A lone glutamate sits on a β-strand of our target, the quinol monooxygenase YgiN from Actinomycetes, in a site lined largely with methionine, leucine, isoleucine and phenylalanine. Let's follow a nanobody as it is mutated against that site.

Here is the target: MPEVNVVAVIKAREGKGDELATALTGLANATHGEGGCIHYSLHRGLQDADTFVTVEKWGSQQDLEGHMAAPHMQAAISQFQSLLAGAPTIIPLGAISLDDAEKGIF

And here is the starting nanobody: QVQLQESGGGLVQPGGSLRLSCAASGDVSSILVMGWYRQSPGKQRELVATIARSGRTYHVYSVKGRFTISRENAKNAWYLQMNSLKPEDTGVYYCHAQIGRFEESWGQGTQVTVSS

Predicted starting complex, target first:
């Protein structure tokens, strides 16, 4: 079963950037405990401090679906309602093979 | 938009069983995860069980082995089979749908009362 990469772009409501950063950090730390999570990194925009991006790799589509059902993910849904400016942009991705396996993968 | 309607609650004696049902309507294909929550008197609403689109389930420790979440795709329906009920299971049970990574919809709740 193929690995699934995901990029999620998450925007904070005005004035909620630091609070969202804290909440996303907690979610990321919990997510690292999932057996299906190969990579999950969190980034904050250098030009827009209210923009956050997760870069994710999951062992399979089923592992990504399991992440959505995990207790820490379920808890995050209600926690984030007052923090987000809107629905995140979620982009599932398949990797394209590159010559340099170290620089071409994450 | 997803609408959820619970049914199947009621009064039952300790050791008894109930089966809760949740019917979904609207944009049901958008549902990523279905769950059951409960709220006991004087407590916060708490997660009971979830089922992912893949069929993977999770049950909190206090109900594991006694409660089973399941689904019937043909009817857009989800269930919570509750066996060996205890007075501590008394509360309002809510059906919950995750419809986006951080978007959700709730049912109105159904009362479960376990008492002699």
């Amino acid at each position: 079963m193929p690995e699934v990469n995901v990029v999620a772009v998450i925007k904070a409501r005005e004035g909620k950037g630091d609070e969202l950063a804290t909440a996303l950090t907690g979610l990321a730390n919990a997510t690292h405990g999932e057996g299906g999570c190969i990579h999950y990194s969190l980034h904050r925009g250098l030009q827009d401090a209210d923009t956050f991006v997760t870069v994710e790799k999951w062992g399979s589509q089923q592992d990504l679906e399991g992440h959505m059902a995990a207790p820490h993910m379920q808890a995050a849904i209600s926690q984030f309602q007052s923090l987000l400016a809107g629905a995140p942009t979620i982009i599932p991705l398949g990797a394209i093979s590159l010559d340099d396996a170290e620089k071409g993968i994450f | 938009q997803v609408q959820l309607q619970e049914s199947g609650g009621g009064l039952v004696q300790p050791g008894g069983s109930l089966r809760l049902s949740c019917a979904a309507s609207g944009d049901v294909s958008s549902i990523l995860v279905m769950g059951w929550y409960r709220q006991s008197p004087g407590k916060q609403r708490e997660l009971v069980a979830t089922i992912a689109r893949s069929g993977r389930t999770y049950h909190v420790y206090s109900v594991k082995g006694r409660f089973t979440i399941s689904r019937e795709n043909a009817k857009n329906a989800w269930y919570l089979q509750m066996n060996s009920l205890k007075p501590e299971d008394t509360g309002v049970y809510y059906c919950h749908a995750q419809i986006g990574r951080f978007e959700e919809s709730w049912g109105q709740g159904t009362q479960v009362t376990v008492s002699s």

Nothing here has been assayed: the structures and all effects on binding are a model's predictions. Residues are numbered sequentially along each chain, not by an antibody scheme.

That glutamate is Glu56, and the binder's CDR3 forms a salt bridge to it with Arg101. Next door, the binder's Phe102 lies among the target's Leu27, Met73, Phe80, Leu84 and Pro88, while its Gln98 hydrogen-bonds to the target's Gln74. CDR1, CDR2 and the framework meet the target between Asp63 and Gln74. Each mutant is made from the best design so far, the incumbent, and compared with it.

We begin in CDR3 with Glu103 to Trp and Glu104 to Ala, and the mutant is predicted to bind more tightly. Glu103 only grazes the target, whereas tryptophan spreads its ring over the target's Gln81, Leu84, Gly86 and Ala87. Position 104 gives up the target's Ile77 and hydrogen-bonds to Gln81 through its backbone, as the binder's Phe102 stops doing so. Framework Tyr37 also gains hydrogen bonds to the target's backbone. An indole plausibly suits this uncharged patch better than a carboxylate, but we can't divide the credit. Both mutations are kept.

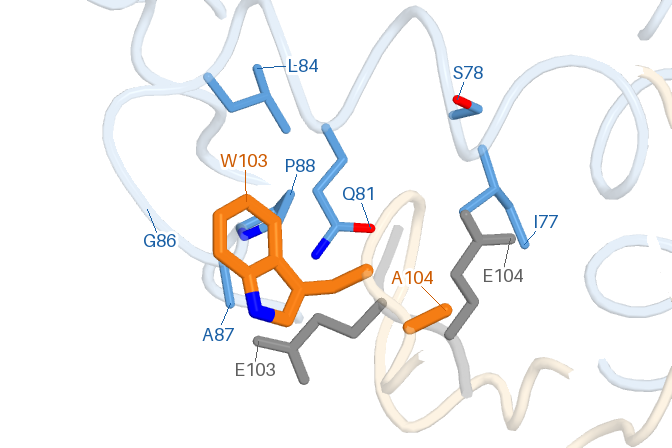
Glu103 to Trp and Glu104 to Ala, with old side chains gray, new ones orange, and target residues, including Ile77, Gln81 and Leu84, blue. Dashes in these pictures mark polar contacts in a single prediction; a bond that most other predictions lack is treated as absent in the text.

Next come Gln98 to Asn and Arg101 to Val, together predicted to be neutral. Asparagine still hydrogen-bonds to the target's Gln74. Valine keeps the target's Met68 and Ile90 but loses Met73 and the salt bridge. The nanobody shifts its pose, so rearranged contacts may make up the difference. The incumbent stays.

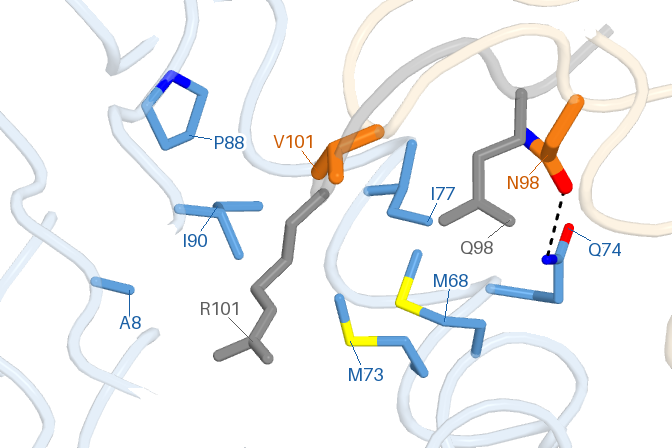
Gln98 to Asn and Arg101 to Val, with the target's Met68, Gln74 and Ile90.

Ala104 to Tyr makes the nanobody far less likely to bind, by the model. No reliable pose emerges, so we have no new contacts to read. Alanine's backbone lies close enough to bond with the target's Gln81, and a bulky ring may prevent that approach.

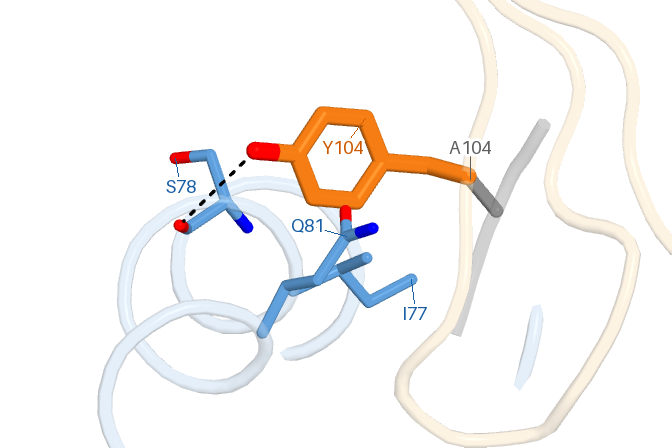
Ala104 to Tyr, with the target's Ile77, Ser78 and Gln81.

Over in CDR1, Leu32 to Pro is predicted to be beneficial. Leucine only brushes the target's Met68, proline makes no lasting contact, and the binder's Gln98 loses touch with the target's Ile77. The contacts don't explain the gain, though proline restricts the backbone and might steady the loop. Pro32 joins the incumbent.

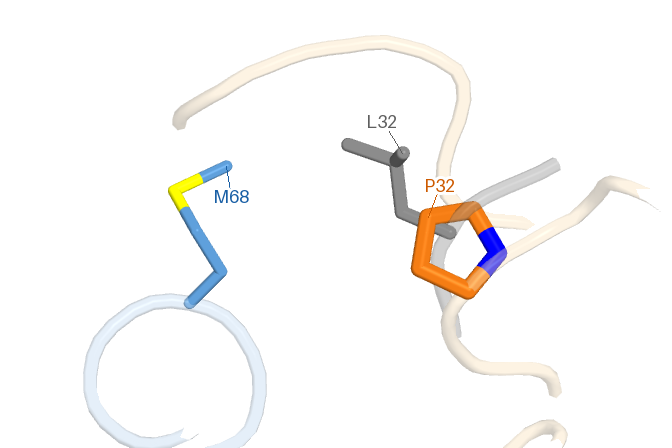
Leu32 to Pro, with the target's Met68.

Now take Arg101 to Tyr with Ala104 to Glu: the pair is predicted to be strongly deleterious. The model cannot place this mutant with confidence. We have altered both the partner of the target's Glu56 and the small residue at its Gln81, and either change could be responsible.

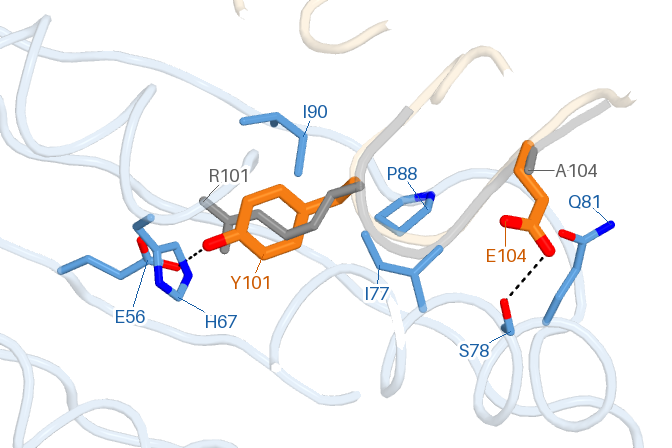
Arg101 to Tyr and Ala104 to Glu, with the target's Glu56, Gln81 and Ile90.

At the same positions, Arg101 to Val with Ala104 to Ser is predicted to bind about as tightly as the incumbent. The pose shifts: valine moves to the target's Phe80 and Pro88 and takes over the backbone hydrogen bond to Gln81, while serine has no stable contact. Again the salt bridge seems dispensable in a different pose, but neither mutation is kept.

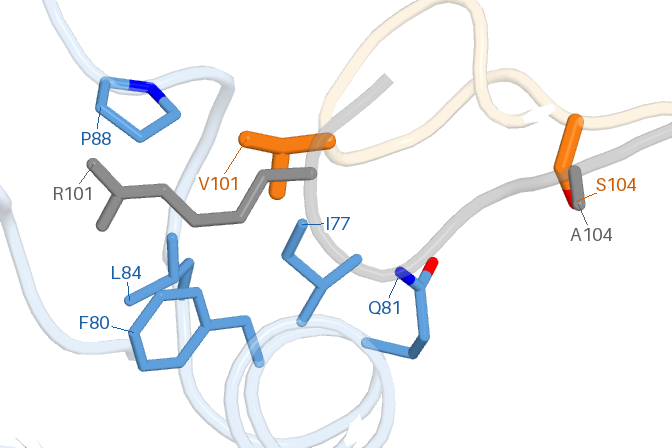
Arg101 to Val and Ala104 to Ser, the old binder overlaid on the new pose, with the target's Phe80, Gln81 and Pro88.

With Trp103 to Leu and Ala104 to Glu, the mutant is much less likely to bind, by the model. It finds no convincing pose. The broad ring on the target's loop from Leu84 to Ala87 is gone, and a longer, charged side chain replaces the alanine; both may contribute.

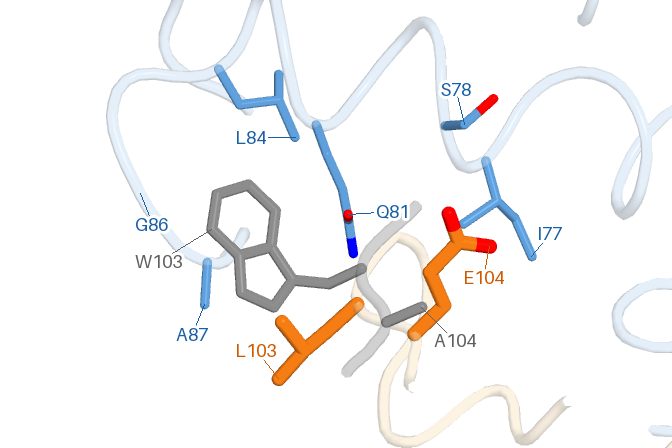
Trp103 to Leu and Ala104 to Glu, with the target's Gln81, Leu84 and Ala87.

Pair Tyr58 to Leu, in CDR2, with Trp103 to Tyr, and the nanobody is predicted to bind more weakly. Leucine still meets the target's Pro71, and tyrosine reaches the same residues as tryptophan, although the binder's His96 loses a hydrogen bond to the target's Gln74. Perhaps the smaller side chains cover the same partners less fully.

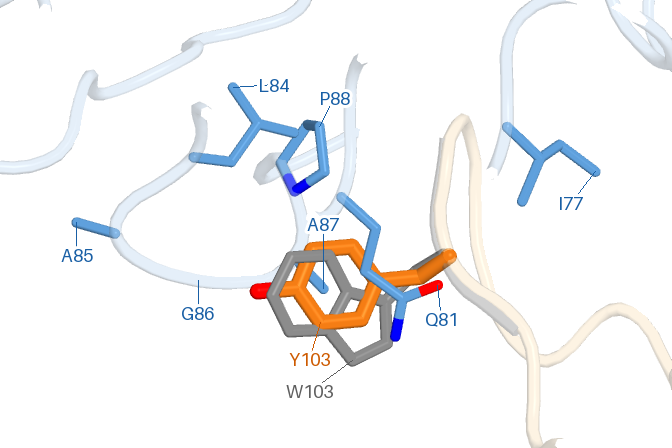
Trp103 to Tyr, with the target's Gln81, Leu84, Gly86 and Ala87.

Ala104 to His, on its own, is predicted to be highly deleterious. Where alanine bonds through its backbone to the target's Gln81, histidine yields no trustworthy complex. That echoes tyrosine at this position and suggests there is too little room for a ring.

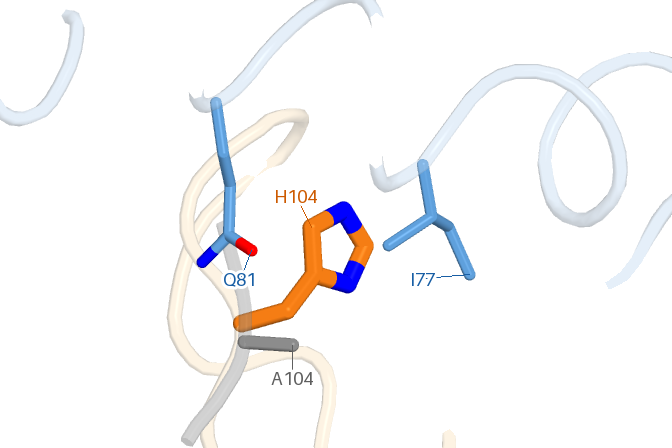
Ala104 to His, with the target's Ile77 and Gln81.

What about Gly100 to Phe? This mutant is predicted to bind more weakly. Glycine hardly reaches the target's Met68, while the new ring rests against its Ala87. Meanwhile the binder's Phe102 trades the target's Leu84 for Pro88, so the added contact may come at the price of disturbing how CDR3 sits.

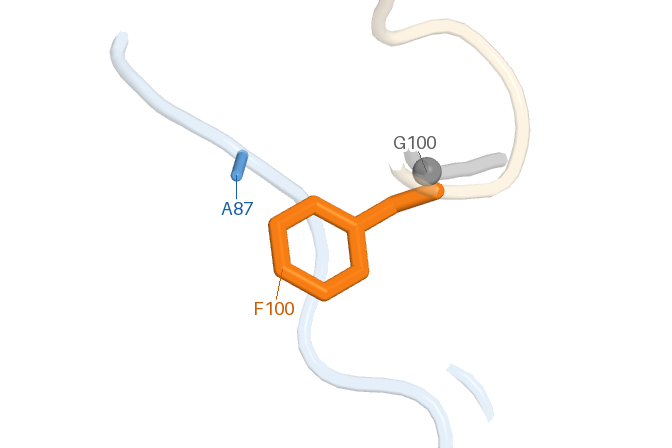
Gly100 to Phe, with the target's Ala87.

Gly100 to Ala together with Phe102 to Ile is predicted to be neutral. Alanine merely skims the surface. Isoleucine retains the target's Phe80 and Leu84 and adds Pro88, but loses Leu24, Leu27 and Met73. This hydrophobic pocket apparently accepts an aliphatic side chain, at least in this pairing. The incumbent is unchanged.

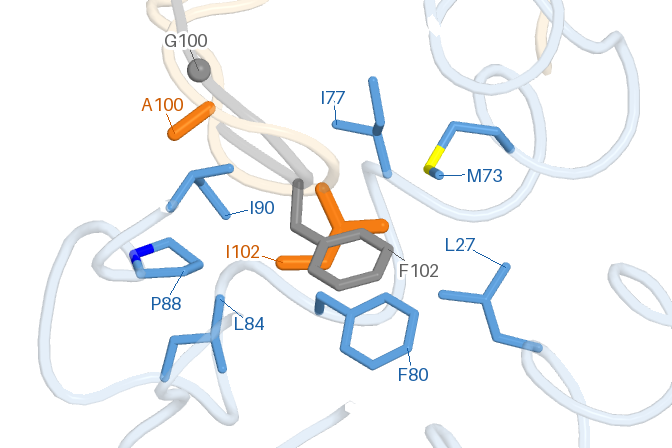
Gly100 to Ala and Phe102 to Ile, with the target's Leu27, Phe80, Leu84 and Pro88.

The combination of Gln98 to Met and Arg101 to Tyr is predicted to be deleterious. Methionine exchanges the hydrogen bond to the target's Gln74 for contact with Met68. Tyrosine keeps arginine's nonpolar partners and adds the target's Ala8, His67 and Pro88, but offers Glu56 a hydrogen bond in place of a salt bridge. Enclosing that carboxylate without a countercharge could be costly, though this mutant doesn't isolate the effect.

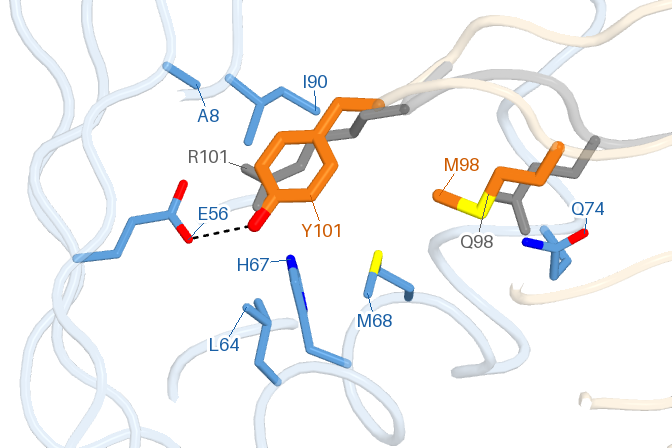
Gln98 to Met and Arg101 to Tyr, with the target's Glu56, His67, Met68 and Gln74.

A mutant carrying Phe102 to Leu and Trp103 to Ser is predicted to bind more weakly. Leucine holds on to the target's Leu27, Met73 and Phe80, letting go of Leu24 and Leu84. Serine scarcely meets the surface that tryptophan covers, and the binder's Ala104 loses its bond to the target's Gln81. The missing indole is a reasonable suspect, but both side chains have shrunk.

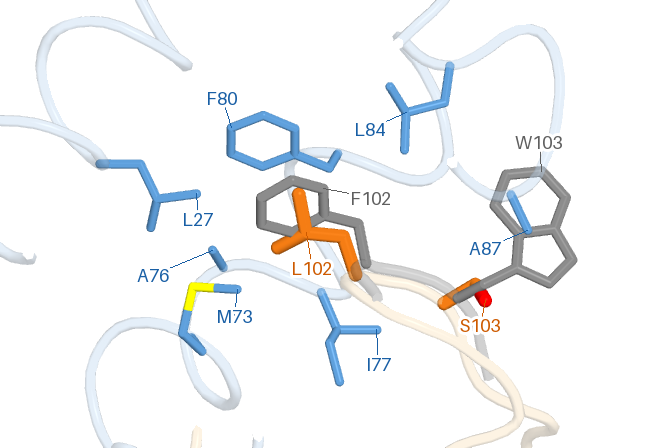
Phe102 to Leu and Trp103 to Ser, with the target's Leu27, Met73, Phe80 and Ala87.

Gln98 to Phe is predicted to be deleterious. The ring lies against the target's Met68, Gln74 and Ile77 but cannot make glutamine's hydrogen bond. The binder's Arg101 also loses contact with the target's Met68 and Met73, which suggests that a rigid ring here crowds its neighbor.

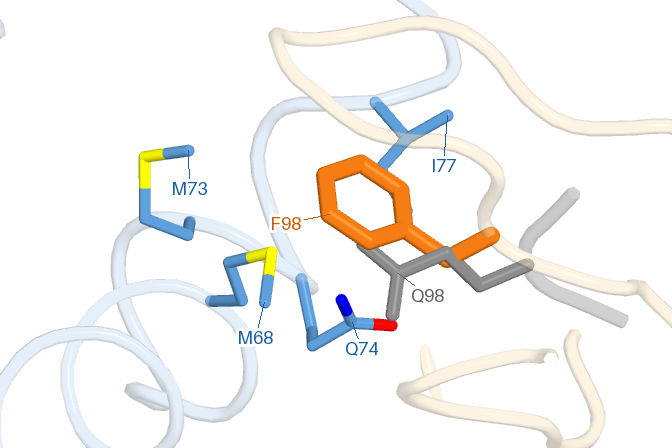
Gln98 to Phe, with the target's Met68, Met73, Gln74 and Ile77.

For Gly100 to Ser, the predicted effect is neutral. Serine makes only glancing contact with the target's Met68, Ala87 and Pro88. The binder's Phe102 picks up the target's Pro88, this time without surrendering Leu84. Small residues seem tolerated at position 100, and we keep the glycine.

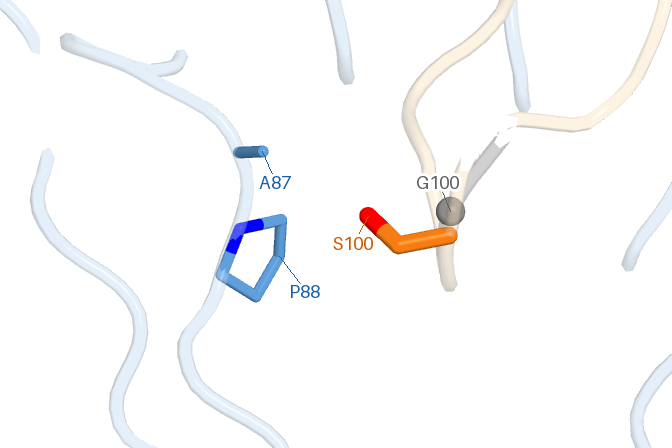
Gly100 to Ser, with the target's Ala87 and Pro88.

Put Gln98 to Met together with Phe102 to Leu, and the mutant is predicted to bind more tightly. Methionine leaves the target's Gln74 to lean on Met68, and leucine sits against the target's Leu27, Met73 and Phe80 without reaching Leu24 or Leu84. Flexible nonpolar side chains may fit more comfortably here, though the contacts alone don't show why. Notice that each mutation has appeared in a losing pair, which points toward Tyr101 and Ser103 as the liabilities there. Both mutations enter the incumbent.

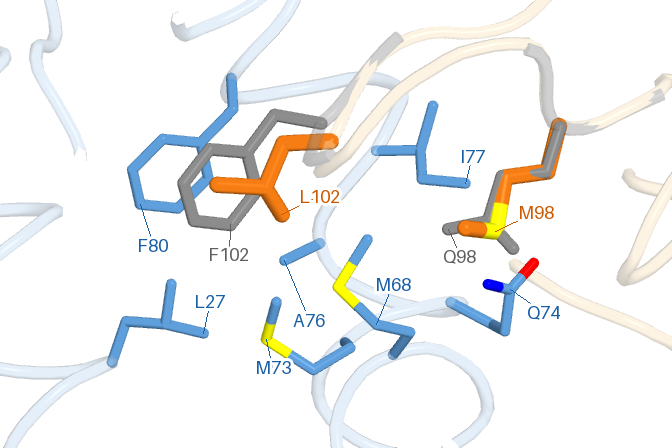
Gln98 to Met and Phe102 to Leu, with the target's Leu27, Met68, Met73 and Phe80.

Ala104 to Thr leaves the nanobody far less likely to bind, by the model. There is no dependable pose to inspect. Threonine is only modestly larger than alanine, but it branches right beside the backbone, which may obstruct the approach to the target's Gln81.

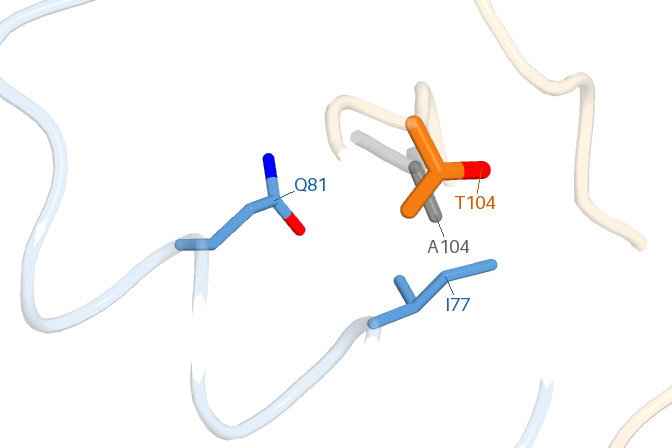
Ala104 to Thr, with the target's Ile77 and Gln81.

With Trp103 to Leu alone, the nanobody is predicted to bind more weakly. Leucine preserves contact with the target's Leu84 and Ala87 but loses Gln81 and Gly86. Here the position is isolated, and we can infer that the indole's breadth matters as well as its hydrophobicity. Tryptophan stays.

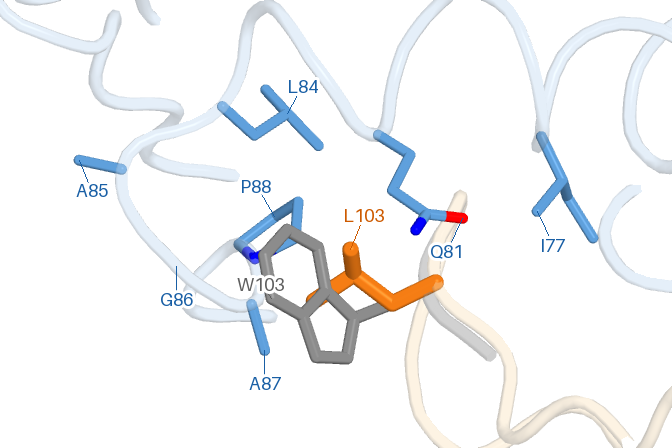
Trp103 to Leu, with the target's Gln81, Leu84, Gly86 and Ala87.

So the best design overall carries Leu32 to Pro, Gln98 to Met, Phe102 to Leu, Glu103 to Trp and Glu104 to Ala. It is predicted to bind far more tightly than the starting nanobody, with a confidently modelled interface.

Here is its sequence: QVQLQESGGGLVQPGGSLRLSCAASGDVSSIPVMGWYRQSPGKQRELVATIARSGRTYHVYSVKGRFTISRENAKNAWYLQMNSLKPEDTGVYYCHAMIGRLWASWGQGTQVTVSS

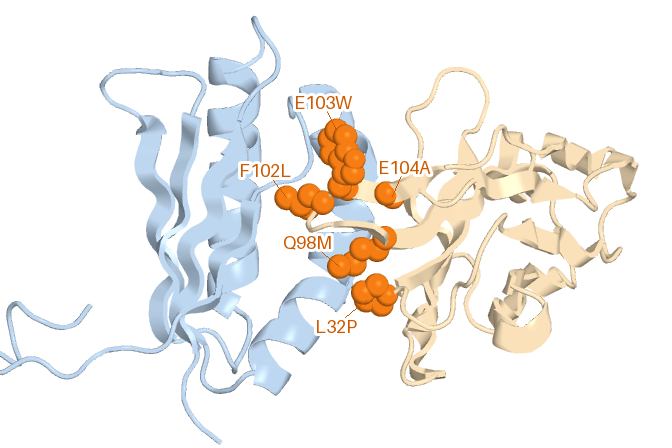
The whole final complex, target pale blue and binder pale orange, with side chains that differ from the start as orange spheres.

What, then, does this target want? The predictions favor an interface carried by CDR3, supported by framework residues such as Tyr37, Leu47 and Trp106 along the target's helix from Gln74 to Gln81. At binder position 103 they favor tryptophan, spread over the target's loop from Leu84 to Ala87. At 102 they favor a hydrophobic side chain for the pocket around the target's Phe80, best of all leucine paired with methionine at 98. At 101, arginine supplies both nonpolar contact and a countercharge for the target's Glu56; valine keeps level only in double mutants that shift the pose. Proline is favored at binder position 32, apparently indirectly.

As for what to avoid, the predictions go against phenylalanine at binder positions 98 and 100, smaller residues at 103 and, less certainly, tyrosine at 101, even where a new ring adds contacts. Above all, they go against bulk or branching at 104, where they favor a plain alanine whose backbone can reach the target's Gln81.